User: The target is p53 and DNA damage-regulated protein 1, with this sequence: MDAVVEHLTEVEEAAEDVLTTKQQIVDLDSKRNKNREALNALKTEMADSEKVKVCFGNMFIKFPKSTTREMIEKDQEQLEKEINDLHKELKAKVNHLNEMQGNPELRGYNLSPLSTGEIKAMNSIFKI

The starting nanobody is: QVQLQESGGGLVQAGGSLRLSCAASGRPLRNLTRGWYRQAPGKERELVATIDKDGVTNYADSVRGRFTIARDNAKNTVYLQMNSLNPEDTAVYYCNANRKLLGGLLKIDYWGQGTQVTVSS

The predicted pose of the binder on its target:
């Protein structure tokens, strides 16, 4: 019983790592979409001579449209790299979780692989 | 270049009505939130009413039920109908058009020059 609980704890940790990485991708993708919206708005809704108000703390500072566009474009490039890296990490973490669920000790208990949500629910019960 | 021009201000007796208009030129502003702000002498500029691109309105508590904001995208114009006016409504009224991007970190923002509204007792 101690070996099963210890293994389920390790599986739970791997499942939480997968969920965390998935949430990081969702958050960065949302930011990538907001940047795309901002670039489109600057392109279609402002003349090149206009300035954009940019928030710094409690104040707005006017910046040239071109400077603001370039800042957003560089951020977009960085986000693309970060999202791609997280997708690679996610794939590795999912493979690791699947390998842990295929452990022969768990097969002896006649257990089927648990979903990420099921492992989180069991962790709640065990209060780990 | 976008310009906003207010009209319809003036002197009115308490209990009276006025209708302010704000025409925009330069390009259509249908995707921007339009609004009215006011500033009384010695006070900070305060929100009066806004109307977003979907027609959802918001009013300051002090004017709710008395003022109505409406937009006409075909004329690129926003209106403020002001009923049951009282002396506390005396202020310079400014129209505004804005769009917030990146969760408010960027702002496209246009203001009119203002129109005086004076409510005599």
């Amino acid at each position: 019983m101690d070996a099963v609980v210890e293994h389920l704890t390790e599986v739970e940790e791997a499942a939480e790592d997968v969920l965390t990485t998935k949430q990081q991708i969702v958050d960065l993708d949302s930011k990538r979409n907001k940047n795309r919206e901002a670039l489109n708005a600057l392109k279609t809704e402002m003349a090149d001579s206009e300035k954009v108000k940019v928030c710094f703390g409690n104040m707005f500072i006017k910046f040239p449209k071109s400077t603001t566009r370039e800042m957003i474009e560089k951020d977009q490039e960085q986000l693309e790299k970060e999202i791609n890296d997280l997708h690679k990490e996610l794939k590795a973490k999912v493979n690791h979780l699947n390998e842990m669920q295929g452990n022969p000790e768990l097969r002896g208990y006649n257990l089927s692989p648990l979903s990420t949500g099921e492992i989180k629910a069991m962790n709640s019960i065990f209060k780990i | 270049q976008v310009q906003l021009q207010e009209s319809g201000g003036g002197l009115v007796q308490a209990g009276g009505s006025l209708r302010l208009s704000c025409a925009a030129s330069g390009r259509p502003l249908r995707n921007l939130t339009r609004g009215w702000y006011r500033q009384a002498p010695g006070k900070e500029r305060e929100l009066v009413a806004t109307i977003d691109k979907d027609g959802v309105t918001n009013y300051a508590d002090s004017v709710r039920g008395r003022f109505t904001i409406a937009r006409d995208n075909a004329k690129n114009t926003v209106y403020l109908q002001m009923n049951s006016l009282n002396p506390e409504d005396t202020a310079v009224y400014y129209c505004n058009a804005n769009r917030k991007l990146l969760g408010g970190l960027l702002k496209i923002d246009y203001w009119g020059q203002g129109t005086q509204v004076t409510v005599s007792s």

Model: All structures and effects discussed here are model predictions, untested by experiment.

User: Numbering each chain sequentially, what do the binder edits L101P and L102Y do?

Model: The predicted effect is strongly negative. These CDR3 leucines originally lie against target helix residues, L101 on E37, A38 and A41, and L102 on K34, N35, A38 and I72. The variant has no reliable pose. Proline may distort the loop, or tyrosine may crowd the helix.

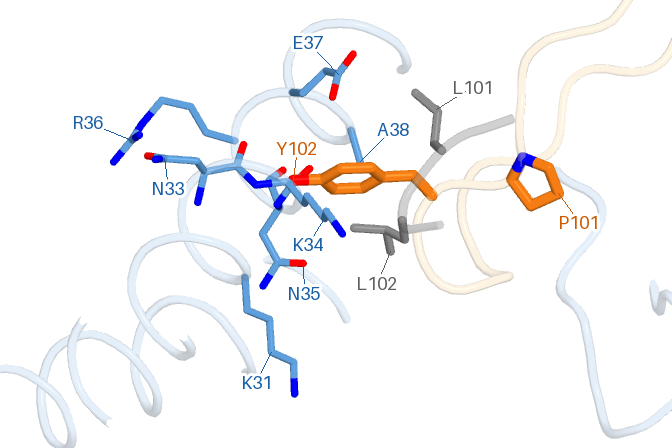
L101P and L102Y on the earlier pose near target K34, N35, E37 and A38, with old side chains gray, new ones orange and target residues blue. The close-ups each come from a single predicted structure, whose polar contacts are dashed; some don't hold up in repeat predictions, and the text doesn't count them.

User: What about L102G with K107L?

Model: This variant is predicted to bind more weakly. Glycine removes the side chain that reaches target A38 and I72, while leucine replaces a CDR3 lysine that rests on target F60 and forms a backbone hydrogen bond with target K53. The new pose is uncertain, and either edit could be responsible.

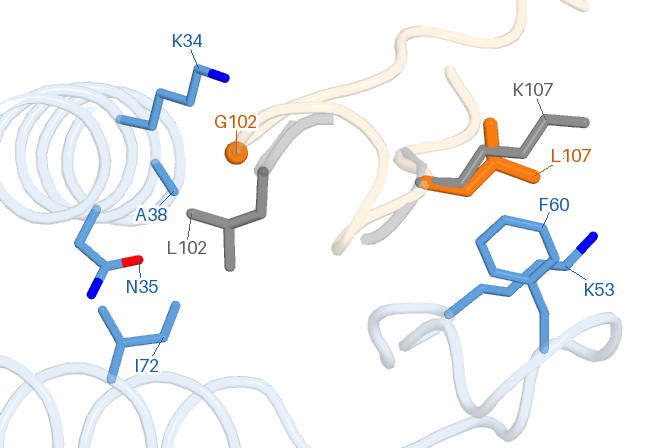
L102G and K107L with target K34, A38, K53, F60 and I72.

User: And L105I with I108F?

Model: Much weaker binding is predicted. In the starting CDR3, L105 hydrogen-bonds backbone to backbone with target C55, and I108 touches target M46. Both replacements remain hydrophobic, yet no dependable pose emerges, suggesting that shape matters at one or both positions.

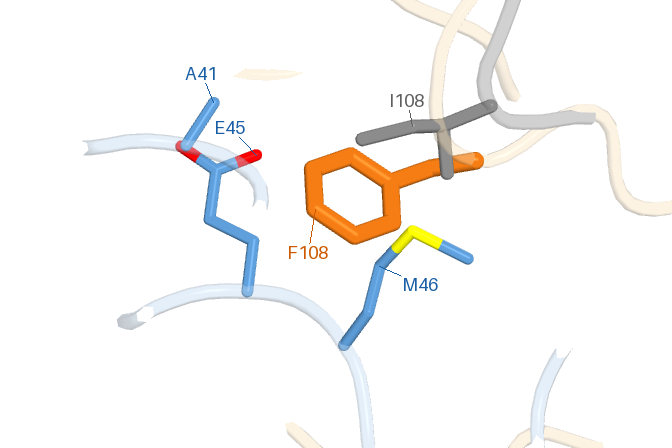
I108F on the earlier pose beside target A41, E45 and M46.

User: What does K107L do alone?

Model: Its predicted effect is positive, making this the current lead. Leucine keeps the backbone bond to target K53 and the contact with F60, and now also packs against K53. It plausibly suits that lysine's hydrocarbon stem while removing a like charge beside it. This also points to L102G as the trouble in the earlier pair.

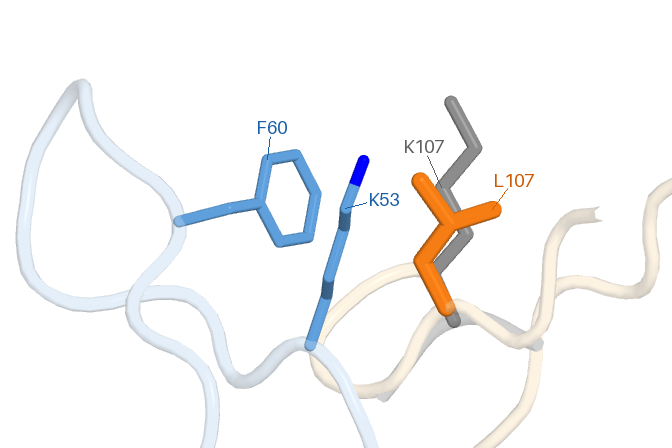
K107L beside target K53 and F60.

User: What happens when L106E is added?

Model: The variant is predicted to bind far more weakly. Binder L106 in CDR3 sits on a largely nonpolar patch formed by target V52, V54 and T68. With glutamate the model cannot place the binder reliably, probably because burying a charge there is costly.

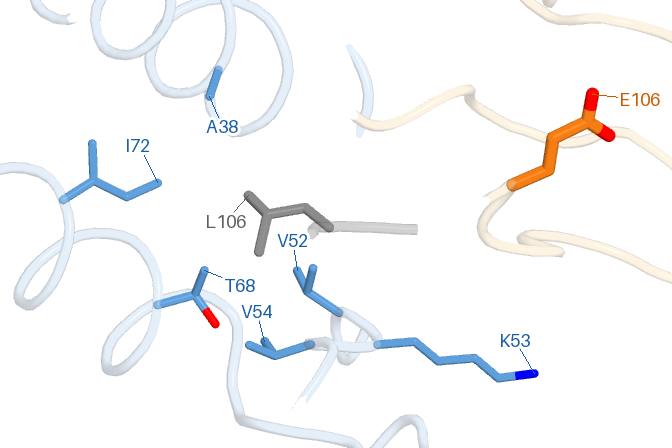
L106E on the earlier pose near target V52, V54, T68 and I72.

User: How about R99K with L106G?

Model: The predicted effect is large and negative. Binder R99 in CDR3 forms salt bridges with target E37 and E45. Lysine retains the charge with less reach, while glycine would leave the V52 and V54 patch uncovered. No trustworthy pose remains to distinguish these explanations.

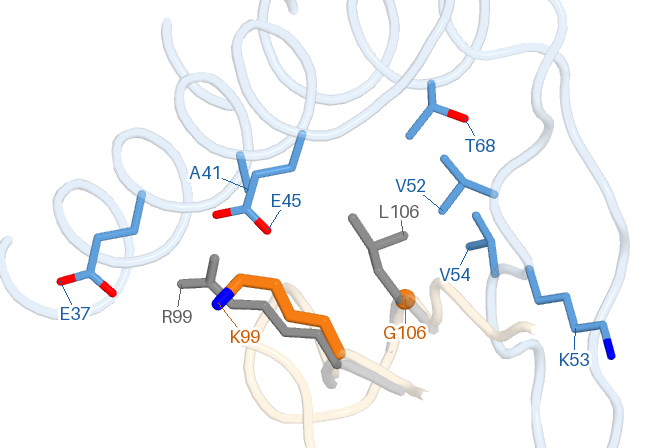
R99K and L106G with target E37, E45, V52, V54 and T68.

User: And L32H with L106F?

Model: This variant is predicted to bind more tightly and becomes the current lead, carrying both edits forward with K107L. Binder F106 retains target V52, V54 and T68 and extends to I72, so the larger ring may fill the patch better. Position 32 in CDR1 only grazes target E45 before and after, making F106 the likelier contributor, though it is not isolated.

Elsewhere, binder R27 gains packing on target M46 and a salt bridge to E50, and binder L105 settles against C55. Binder R99 and L101 lose target E37, and binder D109 stops packing on K53 but keeps its salt bridge.

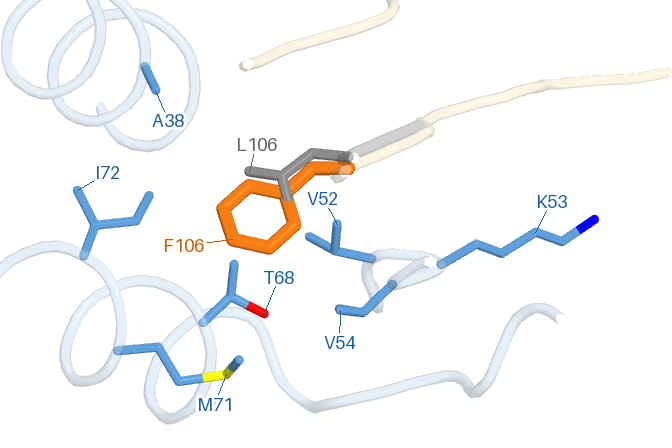
L106F among target V52, V54, T68 and I72.

User: What do L101V and L105D do?

Model: Together they have a strongly negative predicted effect, and the pose becomes unreliable. Valine may fall short of target A38 and A41, which binder L101 covers. Aspartate replaces a leucine lying against target C55 and could be repelled by the target's nearby D75.

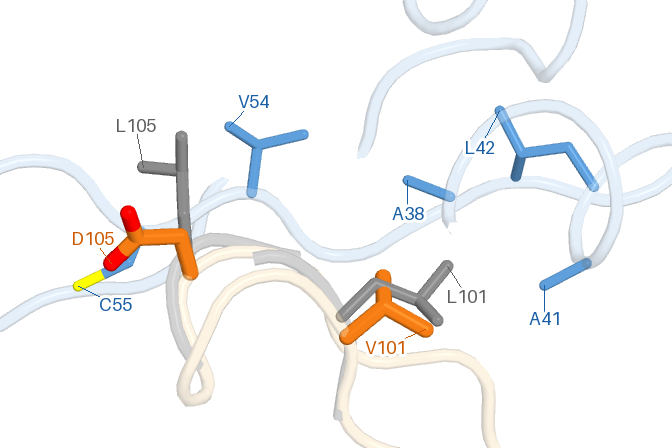
L101V and L105D with target A38, A41, V54 and C55.

User: What about L102V alone?

Model: Binding is predicted to be much weaker. In the current lead, L102 spans target K34, A38 and I72, whereas valine yields no convincing pose. Since both are hydrophobic, leucine's extra length or its branching farther from the backbone probably matters.

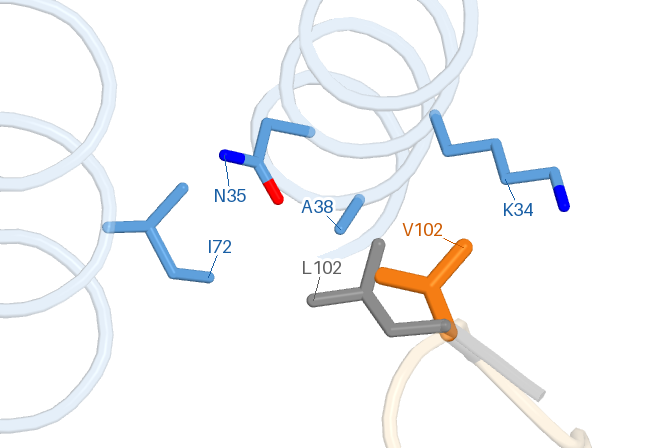
L102V near target K34, N35, A38 and I72.

User: And L105F with Y110T?

Model: The pair is predicted to bind far more weakly. Binder F105 preserves the backbone bond and packing with target C55 and adds contact with V54. However, CDR3's Y110 packs against and hydrogen-bonds to target E50, and the shorter threonine makes no lasting contact. That loss is the more apparent explanation, although the edits are not separated.

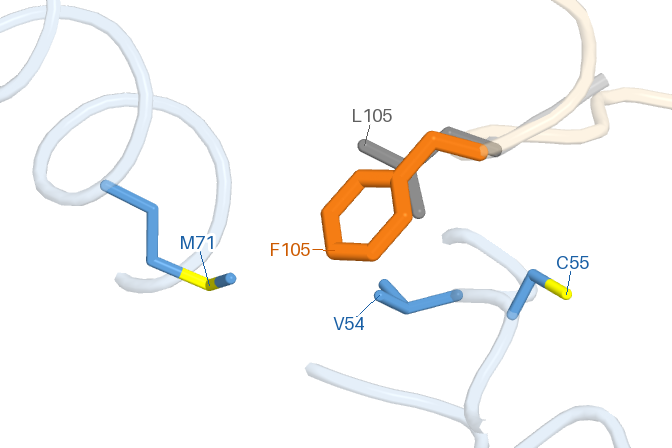
L105F beside target V54, C55 and M71.

User: How does L101I with I108E fare?

Model: The predicted effect is sharply negative, with no settled pose. Isoleucine changes the shape presented to target A38 and A41. Glutamate puts a charge where binder I108 meets the nonpolar target residues M46 and V52, which seems the greater chemical mismatch, though either edit could contribute.

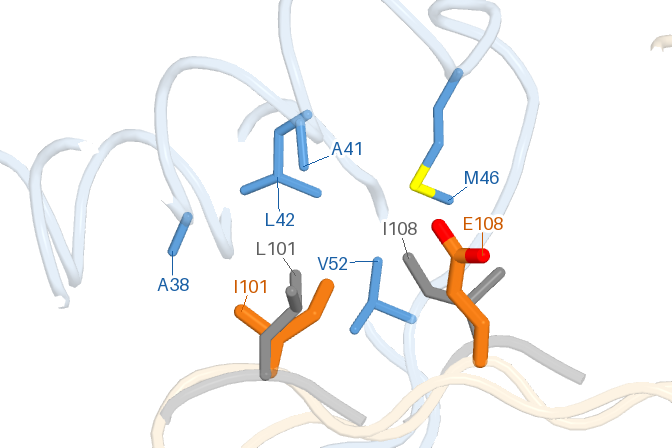
L101I and I108E with target A38, A41, M46 and V52.

User: What about R99H with D109W?

Model: Far weaker binding is predicted. Binder R99 pairs with target E45, and CDR3's D109 with target K53. Mostly neutral histidine and bulky, uncharged tryptophan would be expected to give up those salt bridges, though the new pose is too uncertain to confirm it.

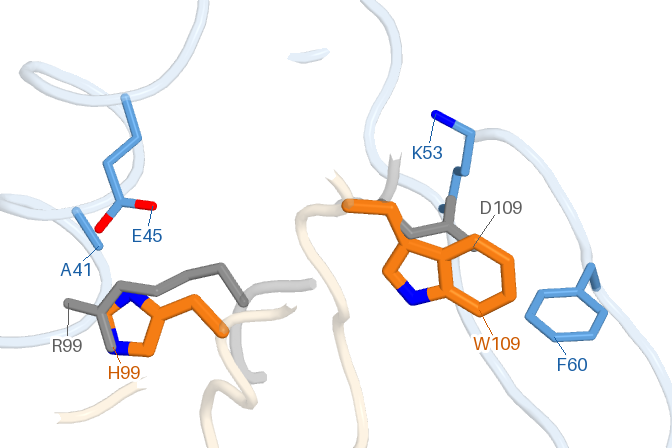
R99H and D109W near target E45, K53 and F60.

User: And L107W with Y110Q?

Model: This variant is predicted to bind much more weakly and has no reliable placement. Tryptophan may be too large where binder L107 fits against target K53 and F60. Glutamine can hydrogen-bond but lacks the ring that binder Y110 lays against target E50.

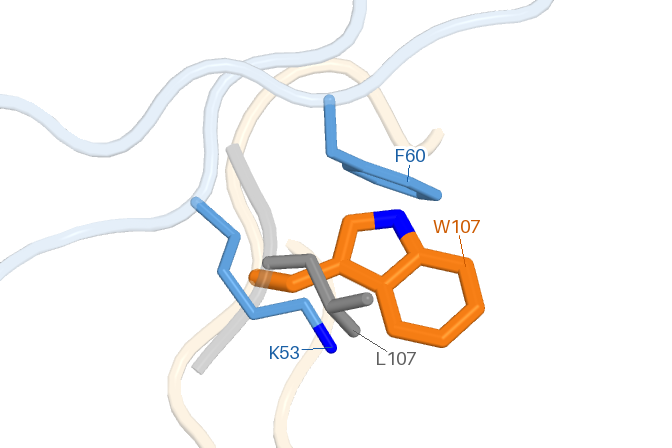
L107W beside target K53 and F60.

User: What do R27N and L105R do?

Model: The predicted effect is positive, and both edits join the current lead. Binder R105 keeps the backbone bond to target C55 and trades packing there for a salt bridge with D75. In CDR1, N27 retains a hydrogen bond to target E45's backbone but gives up arginine's packing on E45 and M46 and its salt bridge to E50. The new pairing with D75 plausibly outweighs those losses, but neither edit is tried alone.

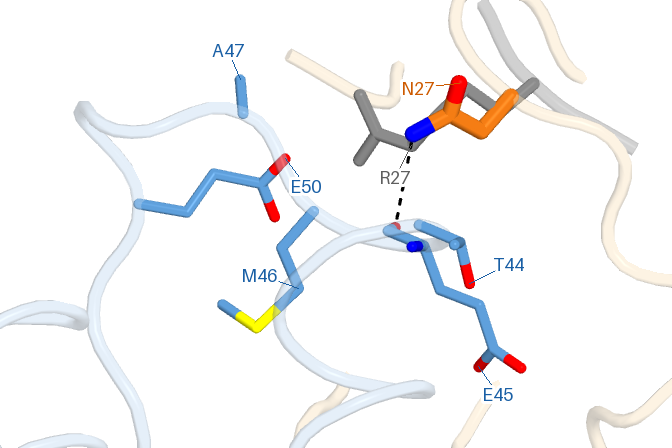
R27N near target T44, E45, M46 and E50.

User: How about G104N with Y110M?

Model: The predicted effect is strongly negative. CDR3 position 104 only brushes target C55 and F60 either way, but M110 loses tyrosine's hold on target E50. Binder R105 also loses target D75, and binder N27's hydrogen bond moves from the backbone of E45 to that of T44. Binder Q1 and H32 gain contacts with target A47 and E45, respectively, apparently without compensating. Losing tyrosine could explain this, as could losing glycine's flexibility.

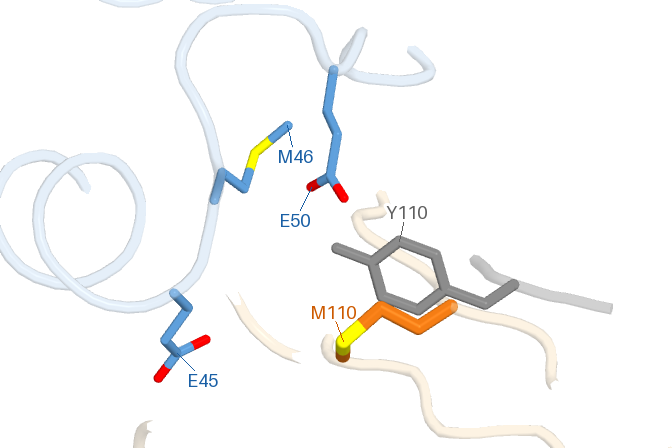
Y110M near target E45, M46 and E50.

User: And N27Q with Y110K?

Model: The variant is predicted to bind more weakly. Binder Q27 exchanges the bond to target E45's backbone for a hydrogen bond to T44 and packing on E45. Binder K110 forms a salt bridge with target E50 in place of tyrosine's hydrogen bond and packing, while binder V2 and H32 gain hydrogen bonds to E45. These contacts do not clearly explain the decline, though charge may be an incomplete substitute for the ring.

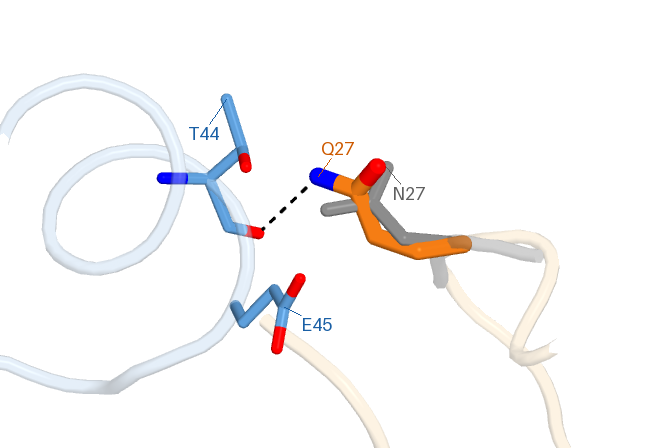
N27Q beside target T44 and E45, with the earlier binder laid onto the new pose.

User: Which design is best overall, and what does this target want?

Model: The best design carries R27N, L32H, L105R, L106F and K107L. It is predicted to bind far more tightly than the starting nanobody, with moderate confidence in its interface. Its sequence is: QVQLQESGGGLVQAGGSLRLSCAASGNPLRNHTRGWYRQAPGKERELVATIDKDGVTNYADSVRGRFTIARDNAKNTVYLQMNSLNPEDTAVYYCNANRKLLGGRFLIDYWGQGTQVTVSS

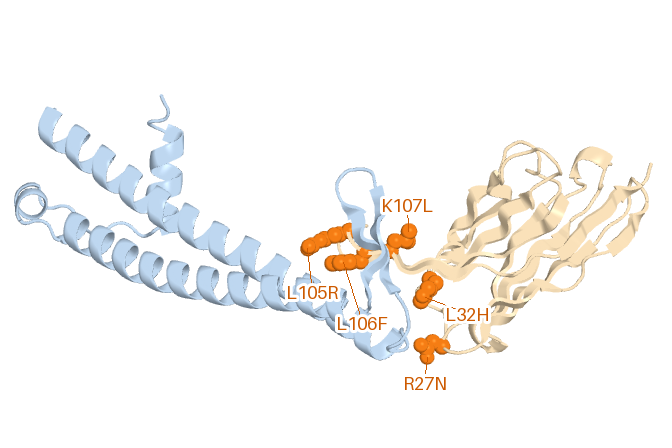
The whole final complex, with the target pale blue, the binder pale orange and the side chains that differ from the start as orange spheres.

The predictions favor an interface carried by CDR3, whose positions 105 and 107 form backbone bonds with the target strand at C55 and K53. Around them, they favor well-fitted hydrophobic side chains: leucines at 101 and 102 against the helix around target A38, phenylalanine at 106 on V52, V54, T68 and I72, leucine at 107 on K53 and F60, and isoleucine at 108 on M46 and V52.

The favored polar pairings are binder R99 with target E45, R105 with D75, D109 with K53, and Y110 with E50. In CDR1, N27 and N31 add hydrogen bonds to target E45.

The clearest things to avoid are shortening binder L102 and placing an acidic side chain at 106. The predictions also disfavor every variant that replaces binder R99, L101, I108, D109 or Y110, although that evidence comes from paired edits and is less certain for each position.